Mutating an antibody against a bacterial cyclase

The target is a cyclase from Gammaproteobacteria, possibly a single domain of it: MNTMVMIEINNGTFDDWKKGFDDLADQRAQFSRNAKVGKIDDNTAIVVVDVFDPAGMMAMFNSDAAKKMAEEMGVVRTPYKLQEMG

The starting antibody Fv, with heavy (HC) and light (LC) chains each numbered sequentially, is: VH: QVQLVQSGGGVVQPRRSLRLSCAASGFTFKRSAMHWVRQAPGKGLEWVAVIGRKGDETYYADSVKGRFTVSRDNSKNTLYLQMNSLRAEDTSVYYCARDENVFGGYFFGIDMLETWGQGTLVTVSS VL: QPVLTQPPSASGSPGQRVTISCSGSSSNLEDYLVNWYQQLPGTAPKLLIYSDYVRPSGVPDRFSGSKSGTSASLAISGLQSEDEAVYYCAASGIWSADPGVFGGGTKLTVL

Predicted starting complex, target first:
């Protein structure tokens, strides 16, 4: 796992966001693998994932469709780079 | 309509100060990183500064570091550039630009600048 | 932090295909996202290509971008008189807060 994303959901719930996240699984598989989703609360999620194509990730999340969906739910993403300890 | 309207330019003497403003409308200002980019007369584009969506992370080009300060007031949907200790080489058209990358302010500067202001001329002359 | 080198000028006739190069010199551009901006006379720049090859909404498909090794290219097919402009490549580091850099610009003339 090389990436963690904190997800704030300002106009929806975790379940609303998770449904959209799951609907895009085939698209995400083109640039990432092994996504794990954690629920912090009804408006906050964590995704831990192995991104192997960062340019594809950027293109997908910056598409007009993805931006519209994120704006409707008030989604804000904060990415973090993960490193193995040791 | 998504719009950035700039103000605050003019002619100033060297070593003086000037503050530029960039007023945003038609989008959620507080969720976008914002940039300043300048262009000297007859020259190319030069990136100047970026500020993250919360205003807590800022980055500057080496040519302006220590003299320029970028700031934002999310309650007023306004971006600012405070320019101190101005030099003749700071003479440029200054553009504000919205970073439309959904990860803006965390991973890059100039790759998704879709919305630009109209530009404000700053002339530093004796 | 790459230095991006573009030819200062390019030209073509209406209907032709023109390619504008952007070289990172000794820098491998695979660690960067390359974008292209169009600047018409007297106007602010307009985003033409982001993430190496992606067209934002409203950009015609006759514009295309590519990147390989130390070089990136903007191709314009079906050249039109309104394509006369200055074109800038730009690069930002992947997964970096590095500010990025513009190329020097290429003035395209339509003959």

All structures and effects on binding here are a model's predictions, presumably reasonable guesses rather than measurements.

HC Arg31, in CDR-H1, forms a salt bridge with target Glu71 and lies against Gly74 and Val76; HC Met112, in CDR-H3, touches target Asn62. Which binds more strongly, the HC R31S plus M112L mutant or the starting design, our first incumbent?

Result: Neither; they are predicted to be equivalent. Ser31 only grazes Val76, while Leu112 still meets Asn62. The salt bridge seems dispensable.

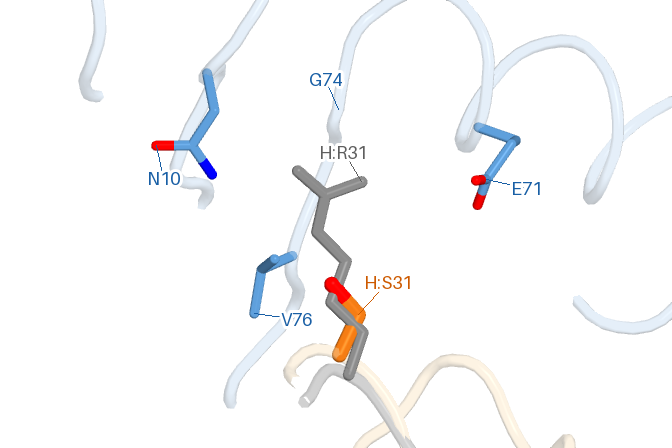
HC R31S beside target Asn10, Glu71, Gly74 and Val76, with the old side chain gray, the new one orange and the target blue. Here and below, any dashes link polar atoms that lie close in one sampled model; the discussion ignores those that don't recur across predictions.

LC Ser57, in CDR-L2, hydrogen-bonds to target Asp64. What is the net effect of LC S57R?

Result: No net effect is predicted. Arginine rests against Asp64 without forming a salt bridge, so its charge apparently adds little.

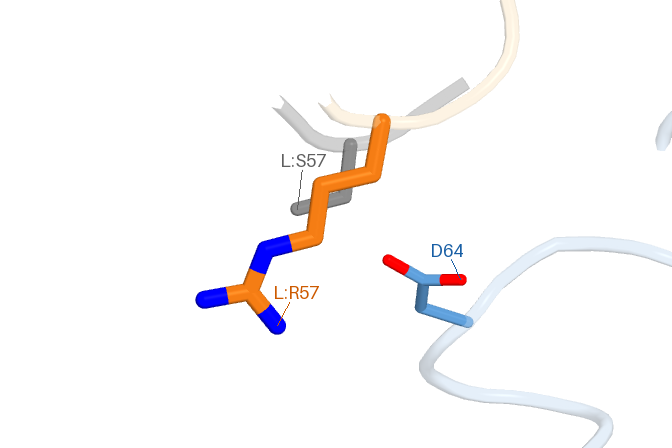
LC S57R beside target Asp64.

The incumbent still has HC Arg31 paired with target Glu71. Does binding survive HC R31K intact?

Result: Yes, in the model. Lysine keeps only the Val76 contact, and HC Phe108 picks up target Met57. Again the salt bridge goes at no evident cost.

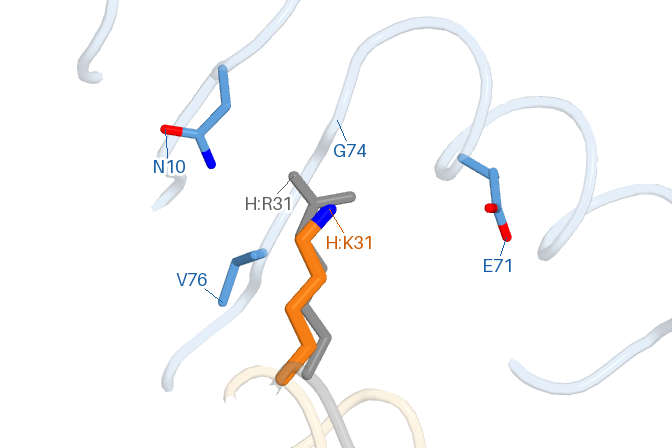
HC R31K beside target Asn10, Glu71, Gly74 and Val76.

HC R31F puts an aromatic ring where arginine meets target Glu71, Gly74 and Val76. How does it rank against the incumbent?

Result: The mutant is predicted to bind more strongly and becomes the incumbent. Phe31 covers Gly74 and Val76 and reaches target Asn10. A flat ring probably fits over glycine and valine better than a flexible, charged chain does.

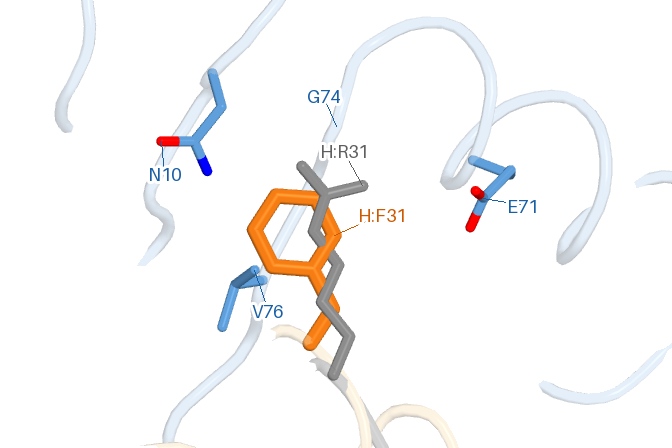
HC R31F beside target Asn10, Glu71, Gly74 and Val76.

HC Phe31 now lies on target Asn10, Gly74 and Val76. What does HC F31P do to binding?

Result: A net loss is predicted. Proline makes no lasting contact, HC Arg53 lets go of target Val76 and Arg77, and HC Glu100 trades its salt bridge to target Lys67 for a backbone hydrogen bond. Beyond removing the ring, proline may distort the loop.

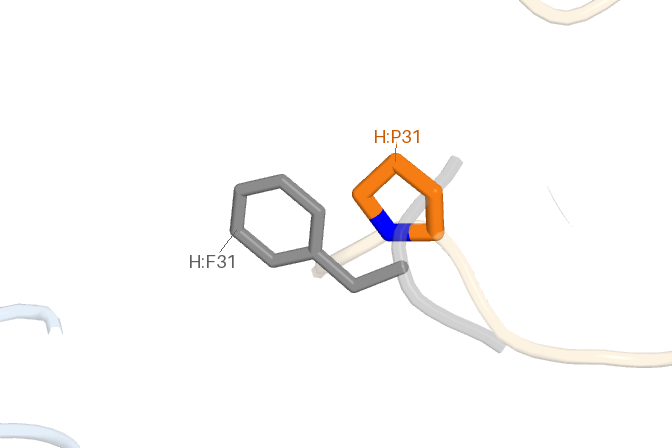
HC F31P, with the old binder overlaid on the new pose and no target residue near enough to draw.

HC Asn101, in CDR-H3, hydrogen-bonds to target Asn62. Does binding survive HC N101H intact?

Result: No, predicted binding weakens. Histidine lies against target Met58 instead, and HC Phe103 loses target Phe61. The bulkier ring probably shifts the loop, and new salt bridges elsewhere, to target Glu8 and Glu71, do not compensate.

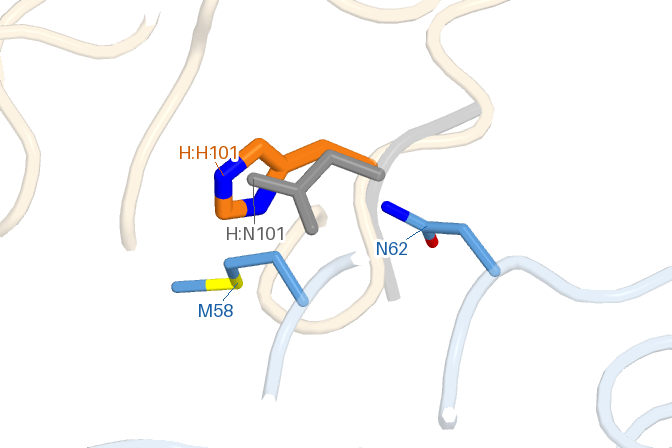
HC N101H beside target Met58 and Asn62.

HC Gly104, in CDR-H3, just brushes target Arg77. Which binds more strongly, the HC G104Q mutant or the incumbent?

Result: Neither; the model puts them level, so glycine stays. Gln104 touches target Val76 and bonds to Arg77 backbone to backbone. Meanwhile HC Arg53 gives up its own bond to that backbone for a salt bridge with target Glu8, so the changes may cancel.

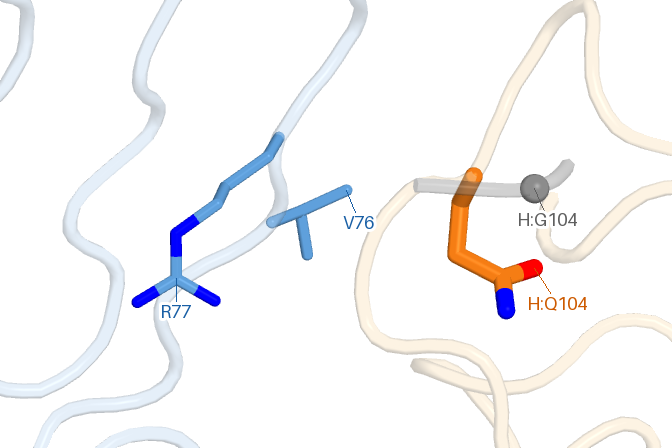
HC G104Q beside target Val76 and Arg77.

HC Tyr106, in CDR-H3, rests on target Thr78. What is the net effect of HC Y106R?

Result: None is predicted. Arginine scarcely reaches Thr78, suggesting that this contact contributes little.

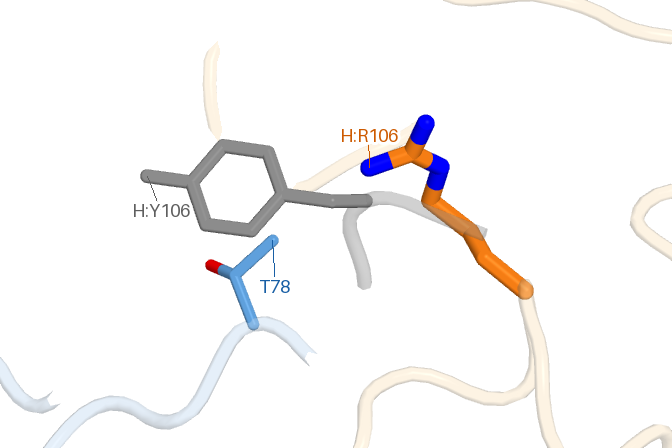
HC Y106R near target Thr78, with the old binder overlaid on the new pose.

HC Val102, in CDR-H3, sits against target Phe61 and Lys67, its backbone bonded to Asn62; HC Gly104 brushes target Arg77. Does binding survive HC V102A with G104Q?

Result: Yes, and it is predicted to improve, making this mutant the incumbent. Ala102 keeps Phe61 and the Asn62 bond but leaves Lys67, and Gln104 again pairs with the Arg77 backbone. Since G104Q alone was neutral, the smaller alanine seems to matter, perhaps by letting the loop settle, though it may need the glutamine beside it.

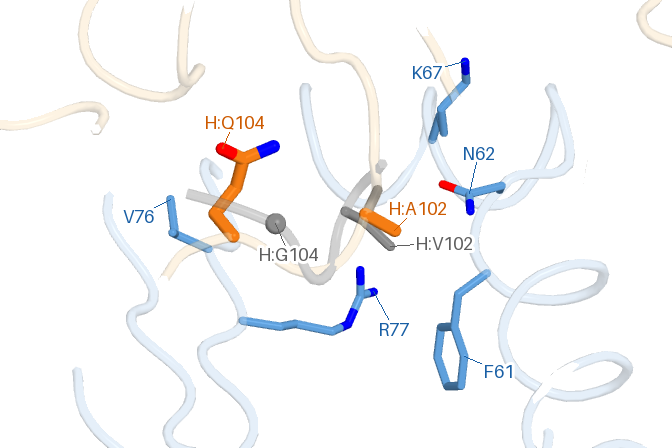
HC V102A and G104Q beside target Phe61, Asn62, Lys67, Val76 and Arg77.

LC Ala97, in CDR-L3, has no consistent contact with the target. How does LC A97N rank against the incumbent?

Result: Their predicted binding looks equivalent. Asparagine finds no partner either, which probably explains the tie.

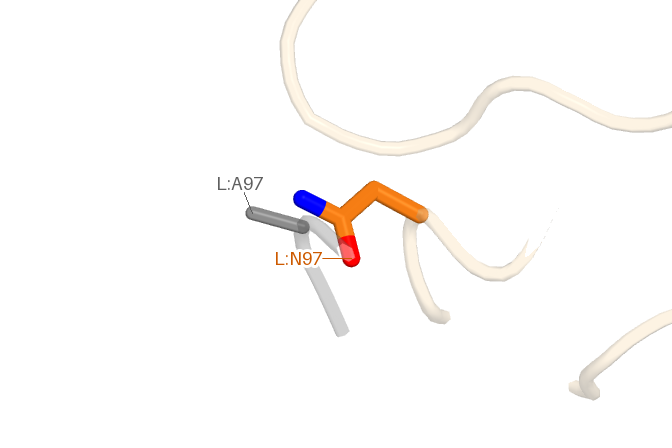
LC A97N, with no target residue near enough to draw.

LC Ser51, in CDR-L2, touches target Ala59. What is the net effect of LC S51T?

Result: No net change is expected. Threonine, a methyl group larger, also reaches target Ala55, while HC Phe107 loses target Pro79. The extra contact seems too small to matter.

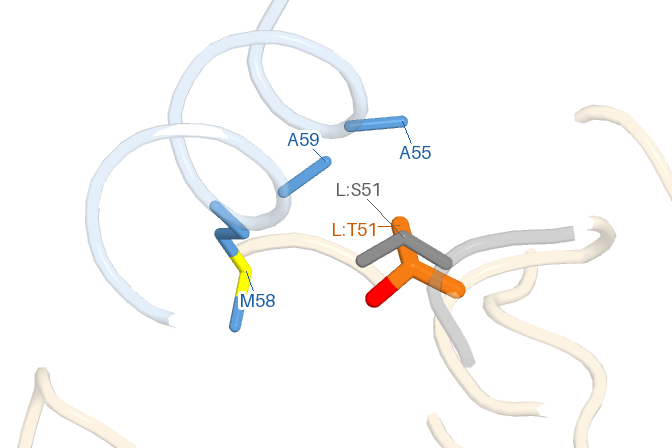
LC S51T beside target Ala55, Met58 and Ala59.

HC Glu100, in CDR-H3, forms a salt bridge with target Lys67, and LC Ser57 hydrogen-bonds to target Asp64. Does binding survive HC E100K with LC S57R?

Result: No, it weakens sharply in the model. Arg57 gains a salt bridge to Asp64, but Lys100, though bonded to Lys67 through its backbone, brings two positive charges together. S57R alone was neutral earlier, so that repulsion is the likelier cause.

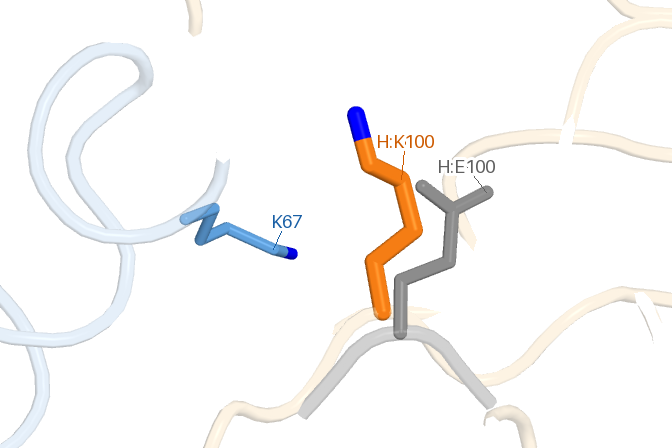
HC E100K beside target Lys67.

HC Arg53, in CDR-H2, pairs with target Glu8 and touches Val76; HC Phe103, in CDR-H3, nestles among target Met57, Met58, Phe61, Arg77 and Pro79. Which binds more strongly, the HC R53M plus F103D mutant or the incumbent?

Result: The incumbent, by a wide predicted margin. Met53 keeps only Val76 and Asp103 only Arg77, while HC Phe31 and Gln104 also lose contacts. A carboxylate should suit that largely hydrophobic pocket poorly, but the Glu8 salt bridge goes too, so the blame cannot be divided.

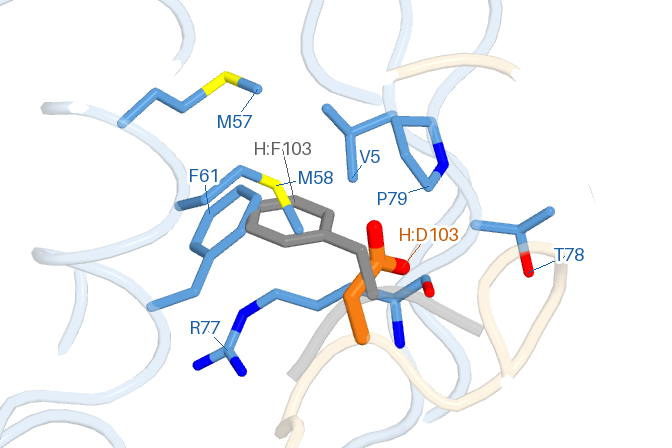
HC F103D among target Val5, Met57, Met58, Phe61, Arg77, Thr78 and Pro79.

HC Phe27, in CDR-H1, grazes target Glu71, and LC Ser57 bonds to target Asp64. What is the net effect of HC F27Y with LC S57T?

Result: The model shows none. Tyr27 has no stable contact, and threonine's hydroxyl can bond to Asp64 much as serine's does.

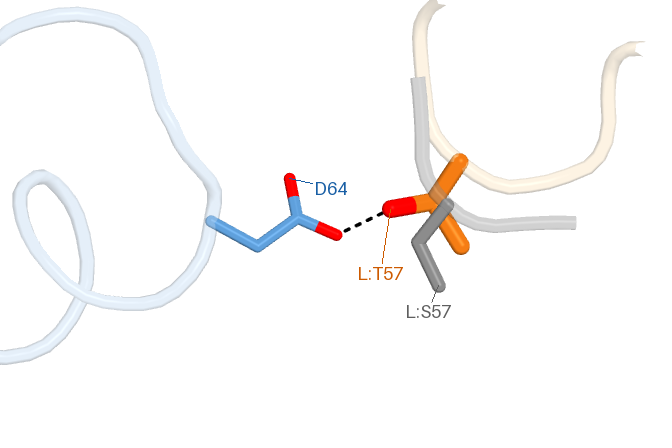
LC S57T beside target Asp64.

HC E100D shortens the acidic side chain that pairs with target Lys67. Does binding survive intact?

Result: Yes, and predicted binding improves, so the mutant becomes the incumbent. Asp100 makes a backbone hydrogen bond to Lys67 in place of the salt bridge. The contacts alone do not explain the gain; perhaps the shorter acid fits better while keeping negative charge nearby.

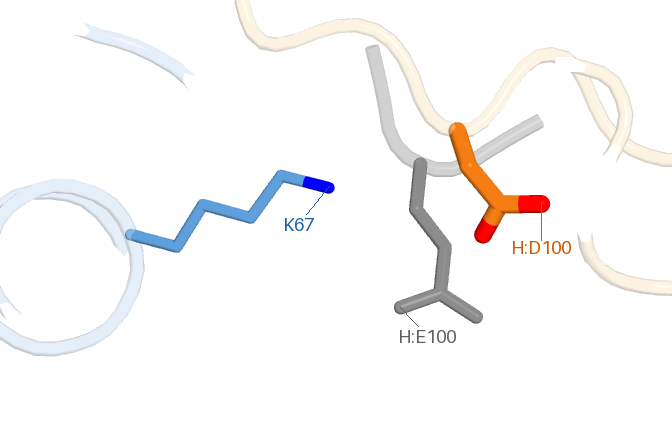
HC E100D beside target Lys67.

HC Asp100 now holds target Lys67 through a backbone hydrogen bond. How does HC D100K rank against the incumbent?

Result: The incumbent is predicted to bind far more strongly. Lysine keeps the backbone bond and even forms a salt bridge with target Glu71, but lies against Lys67. Both mutants with Lys100 fare badly, which points to positive charge being unwelcome here.

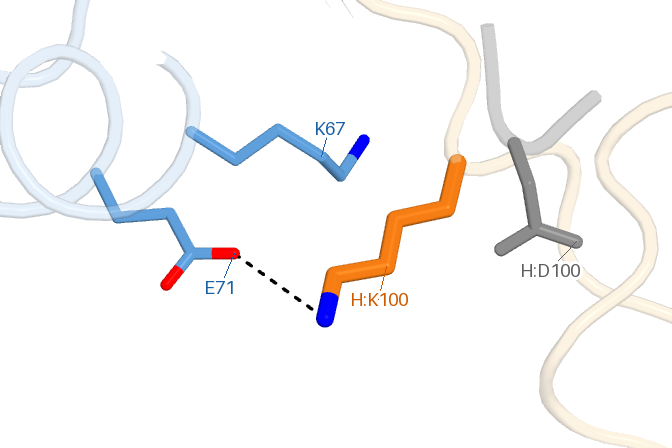
HC D100K beside target Lys67 and Glu71.

The best design carries HC R31F, E100D, V102A and G104Q, with LC unchanged, and is predicted to bind far more strongly than the start: VH: QVQLVQSGGGVVQPRRSLRLSCAASGFTFKFSAMHWVRQAPGKGLEWVAVIGRKGDETYYADSVKGRFTVSRDNSKNTLYLQMNSLRAEDTSVYYCARDDNAFQGYFFGIDMLETWGQGTLVTVSS VL: QPVLTQPPSASGSPGQRVTISCSGSSSNLEDYLVNWYQQLPGTAPKLLIYSDYVRPSGVPDRFSGSKSGTSASLAISGLQSEDEAVYYCAASGIWSADPGVFGGGTKLTVL

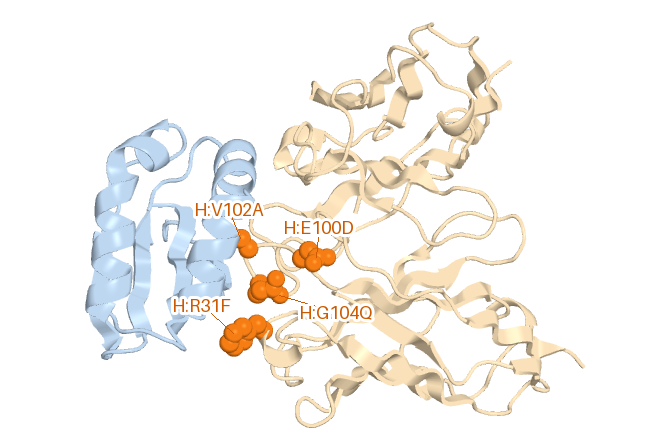
The final complex, with the target pale blue, the binder pale orange and the mutated side chains as orange spheres.

The predictions favor an interface centered on CDR-H3. HC Phe103 fills the pocket formed by target Val5, Met57, Met58, Phe61, Arg77 and Pro79, and a large hydrophobic residue looks the safest choice there. Around it they favor aspartate at HC 100 near target Lys67, asparagine at HC 101 for target Asn62, and a small alanine at HC 102 together with glutamine at HC 104, whose backbones bond to target Asn62 and Arg77.

Outside that loop, they favor an aromatic ring at HC 31 over target Gly74 and Val76, and keeping HC Arg53 near target Glu8. LC Leu33, Tyr50, Val54, Ile94 and Trp95 line the target helix from Pro54 to Asn62, but are untested. HC 27, 106 and 112 and LC 51, 57 and 97 tolerate the mutations tried.

The predictions argue against lysine at HC 100, proline at HC 31, histidine at HC 101, and HC R53M combined with F103D. A new salt bridge alone is no sign of stronger predicted binding to this target.